Recognition of a CopC domain by a helical minibinder

The target was a CopC domain-containing protein from Hyphomicrobiales, a member of a bacterial family known for binding copper. Its site combined a histidine-bearing loop with an adjoining strand, offering a binder both exposed backbone for hydrogen bonding and a small nonpolar surface.

Target sequence: MVIEFPSGEATASPTRREAAITLALLAIVGSTPALAHAHLVSASPAVDSTVRTAPREVSISFTEKLEEKLSSITVKDAAGRRVDSAAARFADTSGKKLLVALSELAPGRYTVDWVAASVDTHRTNGSFAFTVRP

Starting sequence of the 90-residue minibinder: SEEEEKKEELKELLELLNYYLEYLENGDEEEAESVKKNAESQMKQAVKDYGKELFRKELEKFQKSQRKKTPKKYRKPVEEMYAKLFAIAQ

Co-folded model of the target and the binder:
């Protein structure tokens, strides 16, 4: 029996085990999910950083799983020209990291605008910059 | 209500603070500093969006809830992060 389903299996009567499971379920249902919106955790290039080598991509990690087709990363140079060369895609199987390829970057300041649509339908956005050193 | 929605949004945003410890534990010190600076920037904006009183109250609750989960090895840098955040709400 496991009242302790997370740590073990129940061997007691179904009624008692069912009550324990129901209480855990009610506790879960009674609490609001902690993270419903996707927030930026980290980026490469790092938020507001200066890099010596021009990156070939921008990647951003988020707190929640995303809807790939509803999420985006746009990168612009100081003149406002787009330098991202394809739609953003998942970087791995987690569903929490997006990347976008970049054209060859000259030295200068770049602005990254992102939109993150979480799988639970919340949408967030933000922006940051990075600089490529001469 | 609007006040309760703001409180829930702030609680959600505060979860970002846990990523600093996660990156420290992974041994990614430079990346952990980047994660921390990003979280601090977002908390500065949160003070503007939600007000100092609500921010400090929820930050205190959050810090207390996470304190037992913080390994002793990392307690100092984590507590230093929180100290900076409380100063932002001054």
């Amino acid at each position: 029996m496991v009242i302790e389903f997370p740590s073990g299996e129940a061997t007691a009567s179904p009624t008692r085990r069912e009550a324990a499971i129901t209480l855990a379920l009610l506790a879960i249902v009674g609490s609001t999910p902690a993270l419903a919106h996707a927030h930026l955790v980290s980026a490469s290039p790092a938020v507001d950083s200066t890099v010596r080598t021009a990156p070939r991509e921008v990647s951003i990690s988020f707190t929640e799983k995303l809807e790939e087709k509803l999420s985006s990363i746009t990168v612009k140079d100081a003149a406002g020209r787009r330098v991202d060369s394809a739609a953003a895609r998942f970087a791995d199987t987690s569903g929490k990291k997006l990347l976008v390829a970049l054209s060859e970057l000259a030295p200068g300041r770049y602005t990254v605008d992102w939109v993150a649509a979480s799988v639970d339908t919340h949408r967030t956005n933000g922006s940051f910059a990075f600089t490529v050193r001469p | 209500s609007e006040e309760e929605e703001k409180k829930e949004e702030l609680k959600e945003l505060l979860e970002l603070l846990n990523y600093y410890l996660e990156y420290l534990e992974n041994g990614d010190e430079e990346e952990a500093e980047s994660v921390k600076k990003n979280a601090e920037s977002q908390m500065k904006q949160a003070v503007k969006d939600y007000g100092k009183e609500l921010f400090r109250k929820e930050l205190e609750k959050f810090q207390k809830s996470q304190r037992k989960k913080t390994p002793k090895k990392y307690r100092k840098p984590v507590e230093e992060m929180y100290a900076k955040l409380f100063a932002i709400a001054q």

Nothing was measured in the laboratory: all structures and effects on binding were computed predictions. Each mutant was made from the best design so far, called the reference, and compared with it.

At the start, the binder's first helix laid E12, L13 and E15 against the target loop bearing L35, H37 and H39. Binder residues L16, Y19 and Y23, with V35 from the second helix, gathered around target V41. Further along the second helix, N38 and Q42 hydrogen-bonded to the target's backbone.

The first mutant was E12→V + N38→I. Binder E12 had rested against target L35, H37 and H39, hydrogen-bonding to the H37 side chain and the backbone of A36 and H37, while binder N38 had bonded to the backbone of target L40 and V41. For this mutant, predicted association with the target was strongly disfavored relative to the reference. No reliable pose emerged. Neither new side chain can form hydrogen bonds, a likely cause, although the two effects could not be separated.

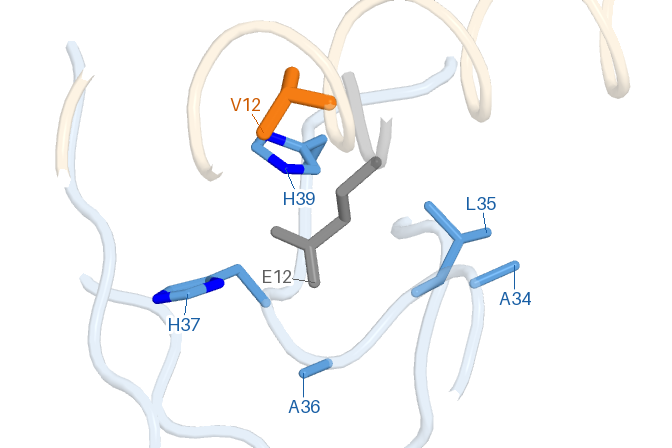
E12→V overlaid on the earlier pose near target L35, A36, H37 and H39, with the old side chain gray, the new one orange and target residues blue. In every panel, a dashed line is a polar contact in that particular model; some don't hold up in repeat predictions, and the text doesn't count them.

E12→N + Y23→W changed the same loop-binding glutamate and a first-helix tyrosine that had touched target V41. The prediction flagged a possible loss of affinity. The binder shifted: its N12 hydrogen-bonded to target H39, its E31 gained a bond to target S42, and W23 found no lasting partner. Either the shorter reach of asparagine or the bulk of tryptophan may have been responsible.

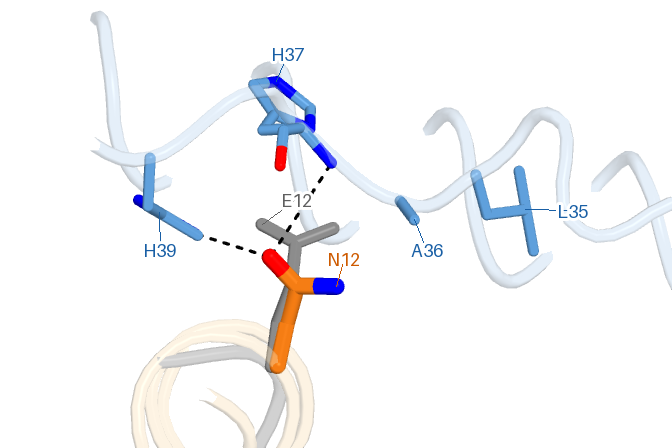
E12→N with target L35, A36, H37 and H39, the old binder overlaid on the new pose.

V35→R replaced the second-helix valine that had lain against target V41. This mutant's predicted affinity sank far below that of the reference. It could not be placed on the target with confidence, plausibly because a long, charged side chain suited the close meeting of two valines poorly.

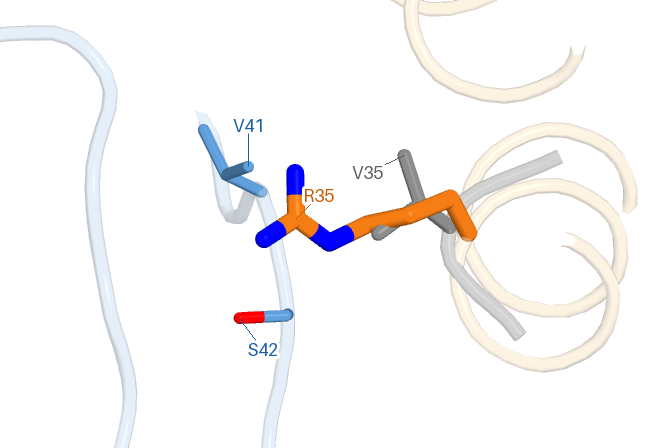
V35→R with target V41 and S42.

In L13→T + V35→F, the original leucine had touched target H39 and the valine target V41. Against the target, the mutant was predicted to perform far worse than the reference. Its position was left unresolved. Threonine may have been too short to cover the histidine, or phenylalanine too large for the valine's place.

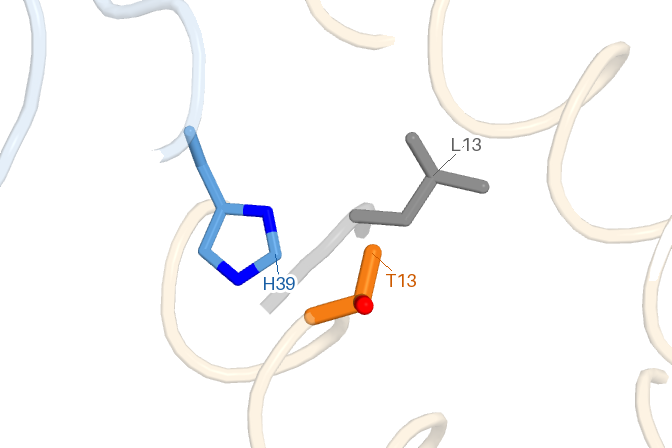
L13→T with target H39.

L13→Q changed only the leucine lying against target H39. The modelled bond with the target was weaker than in the reference. Q13 kept no stable contact, and its neighbor E12 lost its packing against target L35 and its hydrogen bonds to the A36 backbone and H37 side chain. The leucine therefore seemed to help seat this part of the helix against the loop.

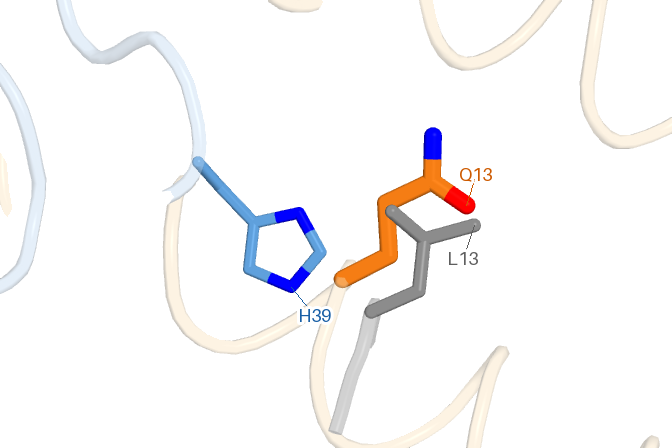
L13→Q with target H39.

E12→N + L16→F altered the glutamate at the histidine loop and a first-helix leucine that had spanned target H39 and V41. For the binder carrying this pair, predicted association was favored over the starting design, and it became the reference. N12 hydrogen-bonded to target H39, and F16 lay against target V41. On the second helix, S34 gained contact with target S42 and N38 with target V47, while binder Y19 drew away from target T63 and Y23 from V41. The aromatic ring may have settled the binder more toward its second helix, but this comparison alone could not credit either mutation.

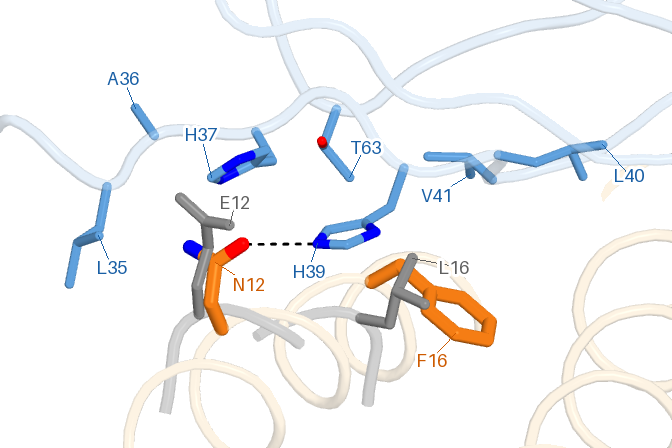
E12→N + L16→F with target L35, H37, H39, V41 and T63.

V35→N + S41→D fell on the second helix, where the valine had touched target V41 and the serine had only grazed target V47 and D48. The calculation flagged a possible large loss of affinity. No dependable arrangement was found. Asparagine put a polar group at a nonpolar contact, and aspartate brought a like charge near target D48; either could have done the damage.

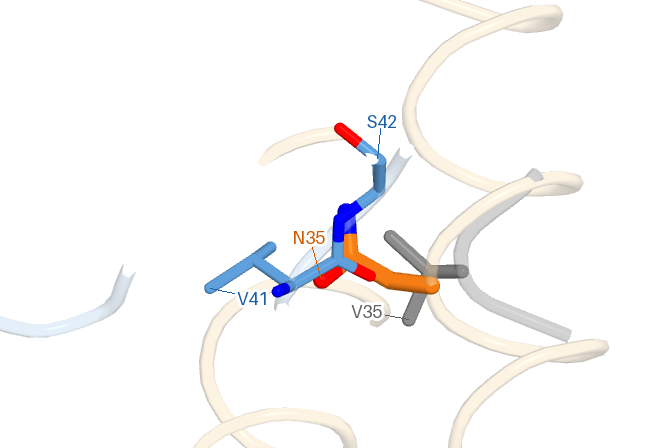
V35→N overlaid on the earlier pose, with target V41 and S42.

S41→G removed the binder side chain that had brushed target V47 and D48. Predicted affinity fell far below that of the reference, and the complex had no well-defined geometry. So slight a contact did not explain the result. Glycine's flexibility may instead have destabilized the helix between binder N38 and Q42.

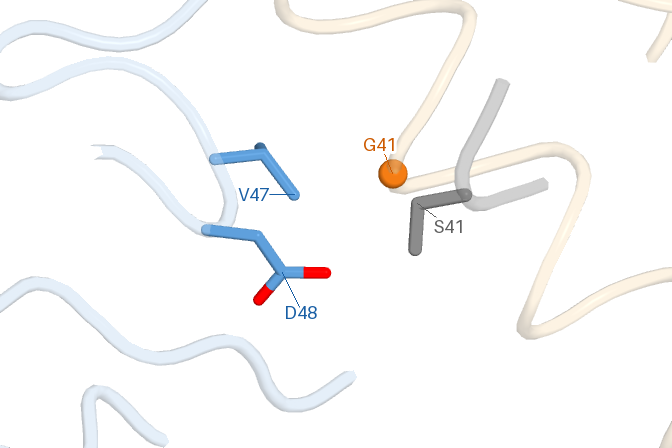
S41→G with target V47 and D48.

N12→E returned the original glutamate in place of the asparagine that had hydrogen-bonded to target H39. Against the target, this mutant was predicted to perform better than the reference, and it took over that role. E12 lay against target H37 and hydrogen-bonded to both its side chain and its backbone, probably helped by its greater length and its carboxylate. Only L16→F now distinguished the binder from the start, so the earlier gain could be traced to phenylalanine.

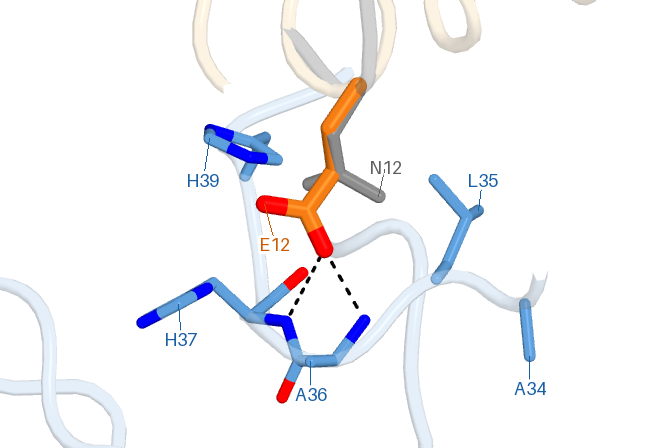
N12→E with target L35, A36, H37 and H39.

S34→Q lengthened a second-helix serine that had nestled against target S42 and hydrogen-bonded to the backbone of A43. The computed bond with the target was much weaker than in the reference. Q34 touched both target residues, but the hydrogen bond was gone. Glutamine's polar end presumably lay too far from the helix to replace the serine hydroxyl.

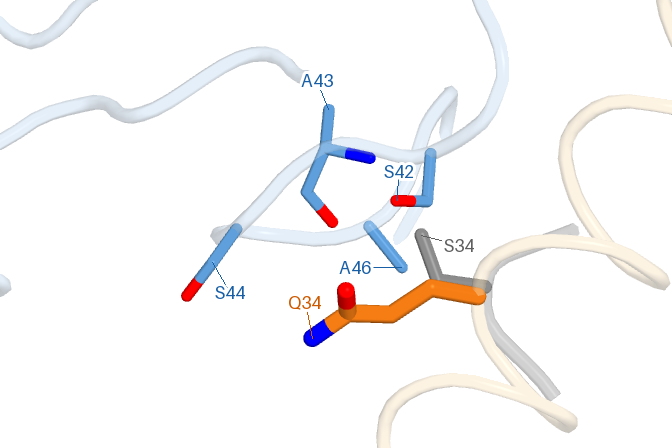
S34→Q with target S42, A43, S44 and A46.

S34→R put a positive charge in place of the same serine beside target S42 and A43. Predicted association was strongly disfavored relative to the reference. The binder moved, and R34 formed a salt bridge with target E67, outside the original site. Arginine probably did not fit the serine's space, and the new ion pair apparently failed to compensate.

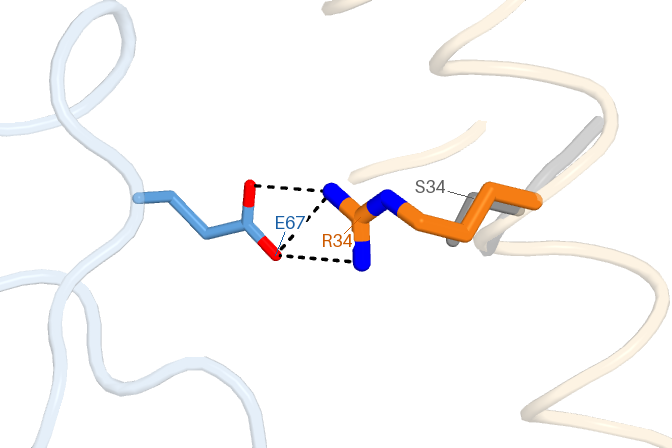
S34→R with target E67, the old binder overlaid on the new pose.

F16→N + Y23→N exchanged two aromatic residues of the first helix. The phenylalanine had covered target V41, whereas the tyrosine had only skimmed target V41, S42 and S61. The pair was flagged for a possible steep drop in predicted affinity. No convincing pose remained. Loss of nonpolar cover at position 16 was the likelier cause, though it was not isolated.

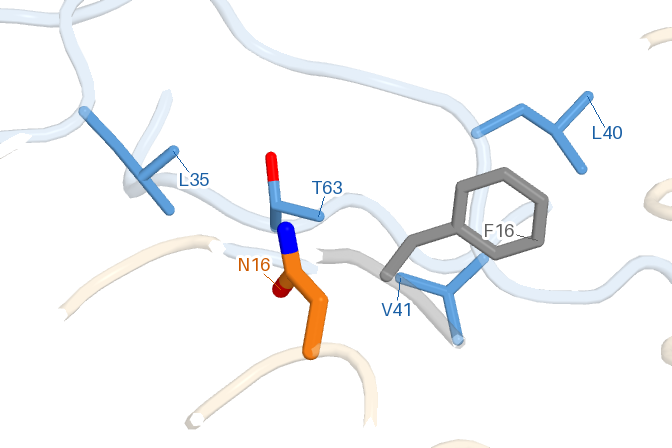
F16→N overlaid on the earlier pose, with target L35, L40, V41 and T63.

S34→D introduced a short acidic side chain where serine had met target S42 and the A43 backbone. The mutant's expected affinity sank far below that of the reference. D34 made only glancing contact with target S42, A43 and A46, although binder Y19 regained target T63. A carboxylate is larger than a hydroxyl and cannot donate a hydrogen bond, and either difference may have cost the link to the backbone.

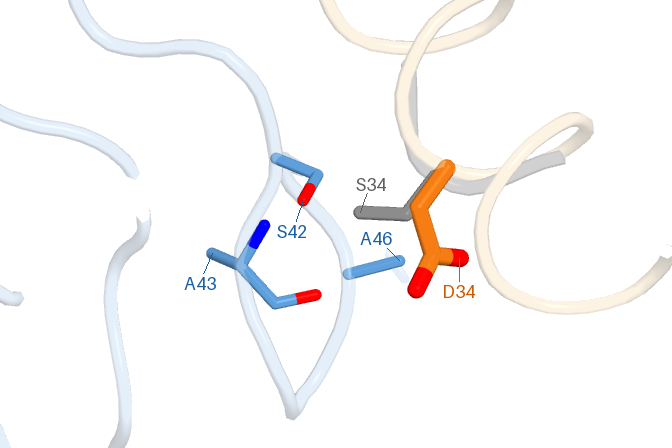
S34→D with target S42, A43 and A46.

Y19→R replaced a first-helix tyrosine that had leaned on target V41. In the model, the mutant performed far worse against the target than the reference. Its placement was uncertain. A flexible, charged side chain was probably a poor substitute for a broad ring in the enclosure around the valine.

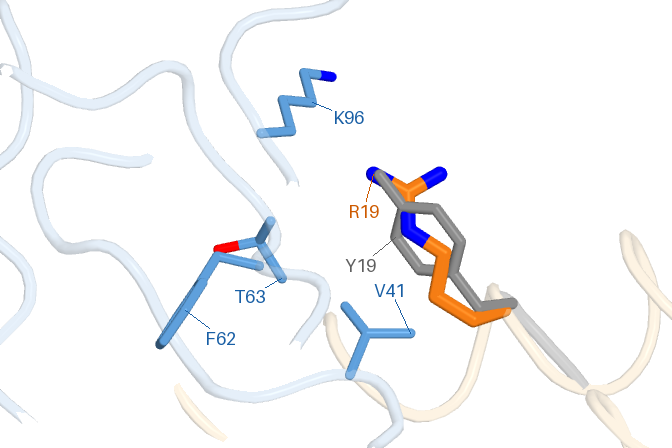
Y19→R overlaid on the earlier pose, with target V41, F62, T63 and K96.

S34→H + N38→I changed two residues that had hydrogen-bonded to the target's backbone, the serine at A43 and the asparagine at L40 and V41. The predicted bond with the target was far weaker than in the reference, and no trustworthy complex formed. Histidine may have crowded the strand, and isoleucine lacked a polar group, but their shares in the loss were unknown.

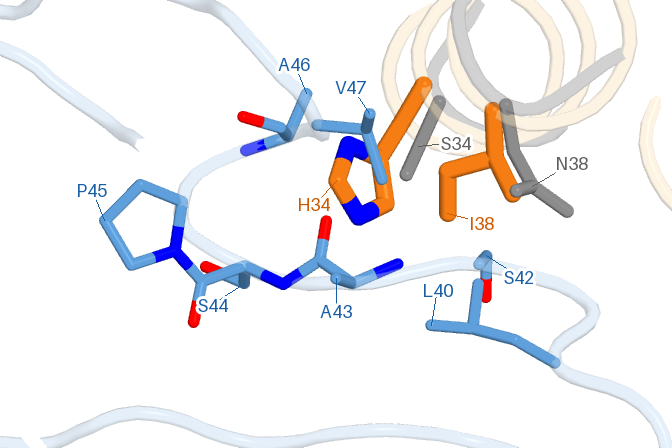
S34→H + N38→I overlaid on the earlier pose, with target L40, S42, A43 and V47.

N38→M changed the asparagine alone, which besides its backbone bonds had fitted against target L40 and V47. For this binder, computed association was heavily disfavored relative to the reference. It adopted no clear pose. Methionine could offer nonpolar packing but could not reproduce the amide's hydrogen bonds, suggesting that those bonds were central to this position.

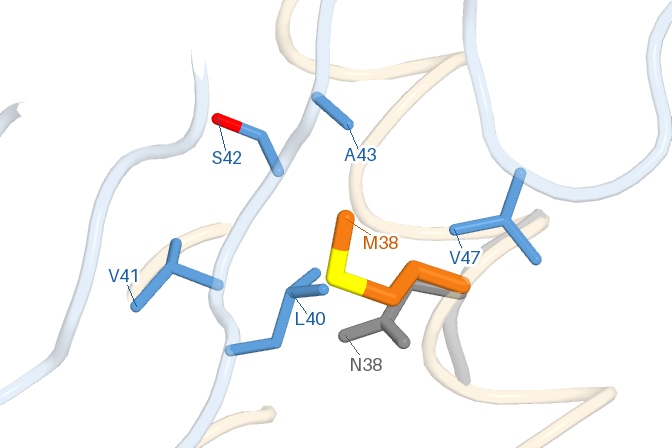
N38→M overlaid on the earlier pose, with target L40, V41 and V47.

S34→M + N38→S again altered the serine facing target S42 and A43 and the asparagine facing target L40, V41 and V47. The prediction flagged a possible severe loss of affinity. The binder could not be positioned reliably. Methionine removed the hydroxyl at 34, and serine at 38, though polar, may have been too short to reach the backbone; either might have sufficed.

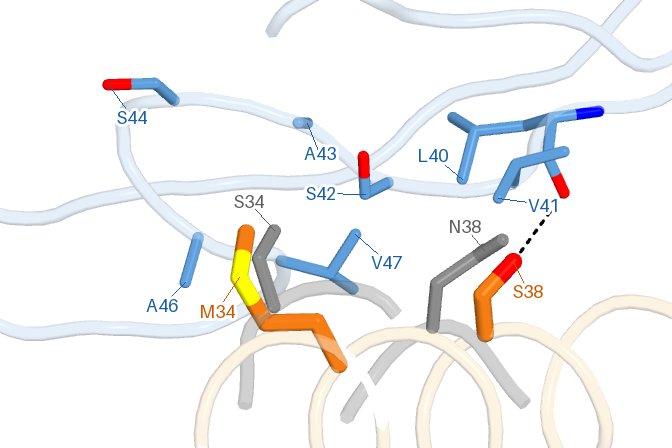
S34→M + N38→S with target L40, V41, S42, A43 and V47.

E12→F placed an aromatic ring where glutamate had engaged the side chain and backbone of target H37. Predicted affinity dropped far below that of the reference, with no credible pose. The loop appeared to need a hydrogen-bonding partner here, a part that phenylalanine could not play.

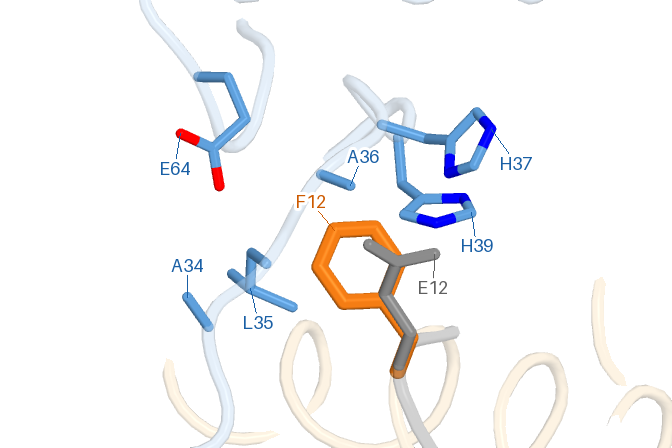
E12→F overlaid on the earlier pose, with target L35, H37, H39 and E64.

The best design overall was the one produced by N12→E, which differed from the start only by L16→F. It was predicted to bind far better than the starting design, through a confidently modelled interface.

Final sequence: SEEEEKKEELKELLEFLNYYLEYLENGDEEEAESVKKNAESQMKQAVKDYGKELFRKELEKFQKSQRKKTPKKYRKPVEEMYAKLFAIAQ

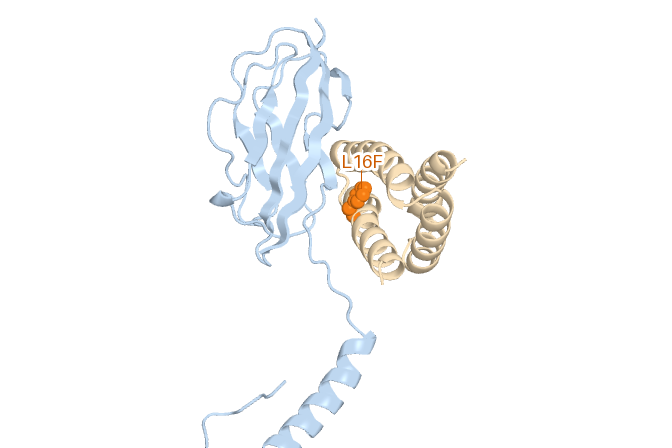
The whole final complex, with the target pale blue, the binder pale orange and the side chain introduced by L16→F as orange spheres.

The predictions favored a binder that enclosed target V41 with nonpolar side chains and hydrogen-bonded to the backbone on either side. The enclosure was best served by phenylalanine rather than leucine at binder position 16, together with tyrosine at 19 and a compact valine at 35. On the second helix, the preferred residues were asparagine at 38 for the backbone of target L40 and V41, and a small serine at 34 for target S42 and A43. Binder E31 and Q42 added hydrogen bonds to target S42 and L40, respectively, but were never varied. At the loop, the predictions favored glutamate at binder position 12 for target H37 and leucine at 13 for target H39. They disfavored arginine in the enclosure, larger residues at 34, nonpolar replacements at 12 or 38, glutamine at 13, and glycine at binder position 41, even though that position scarcely met the target.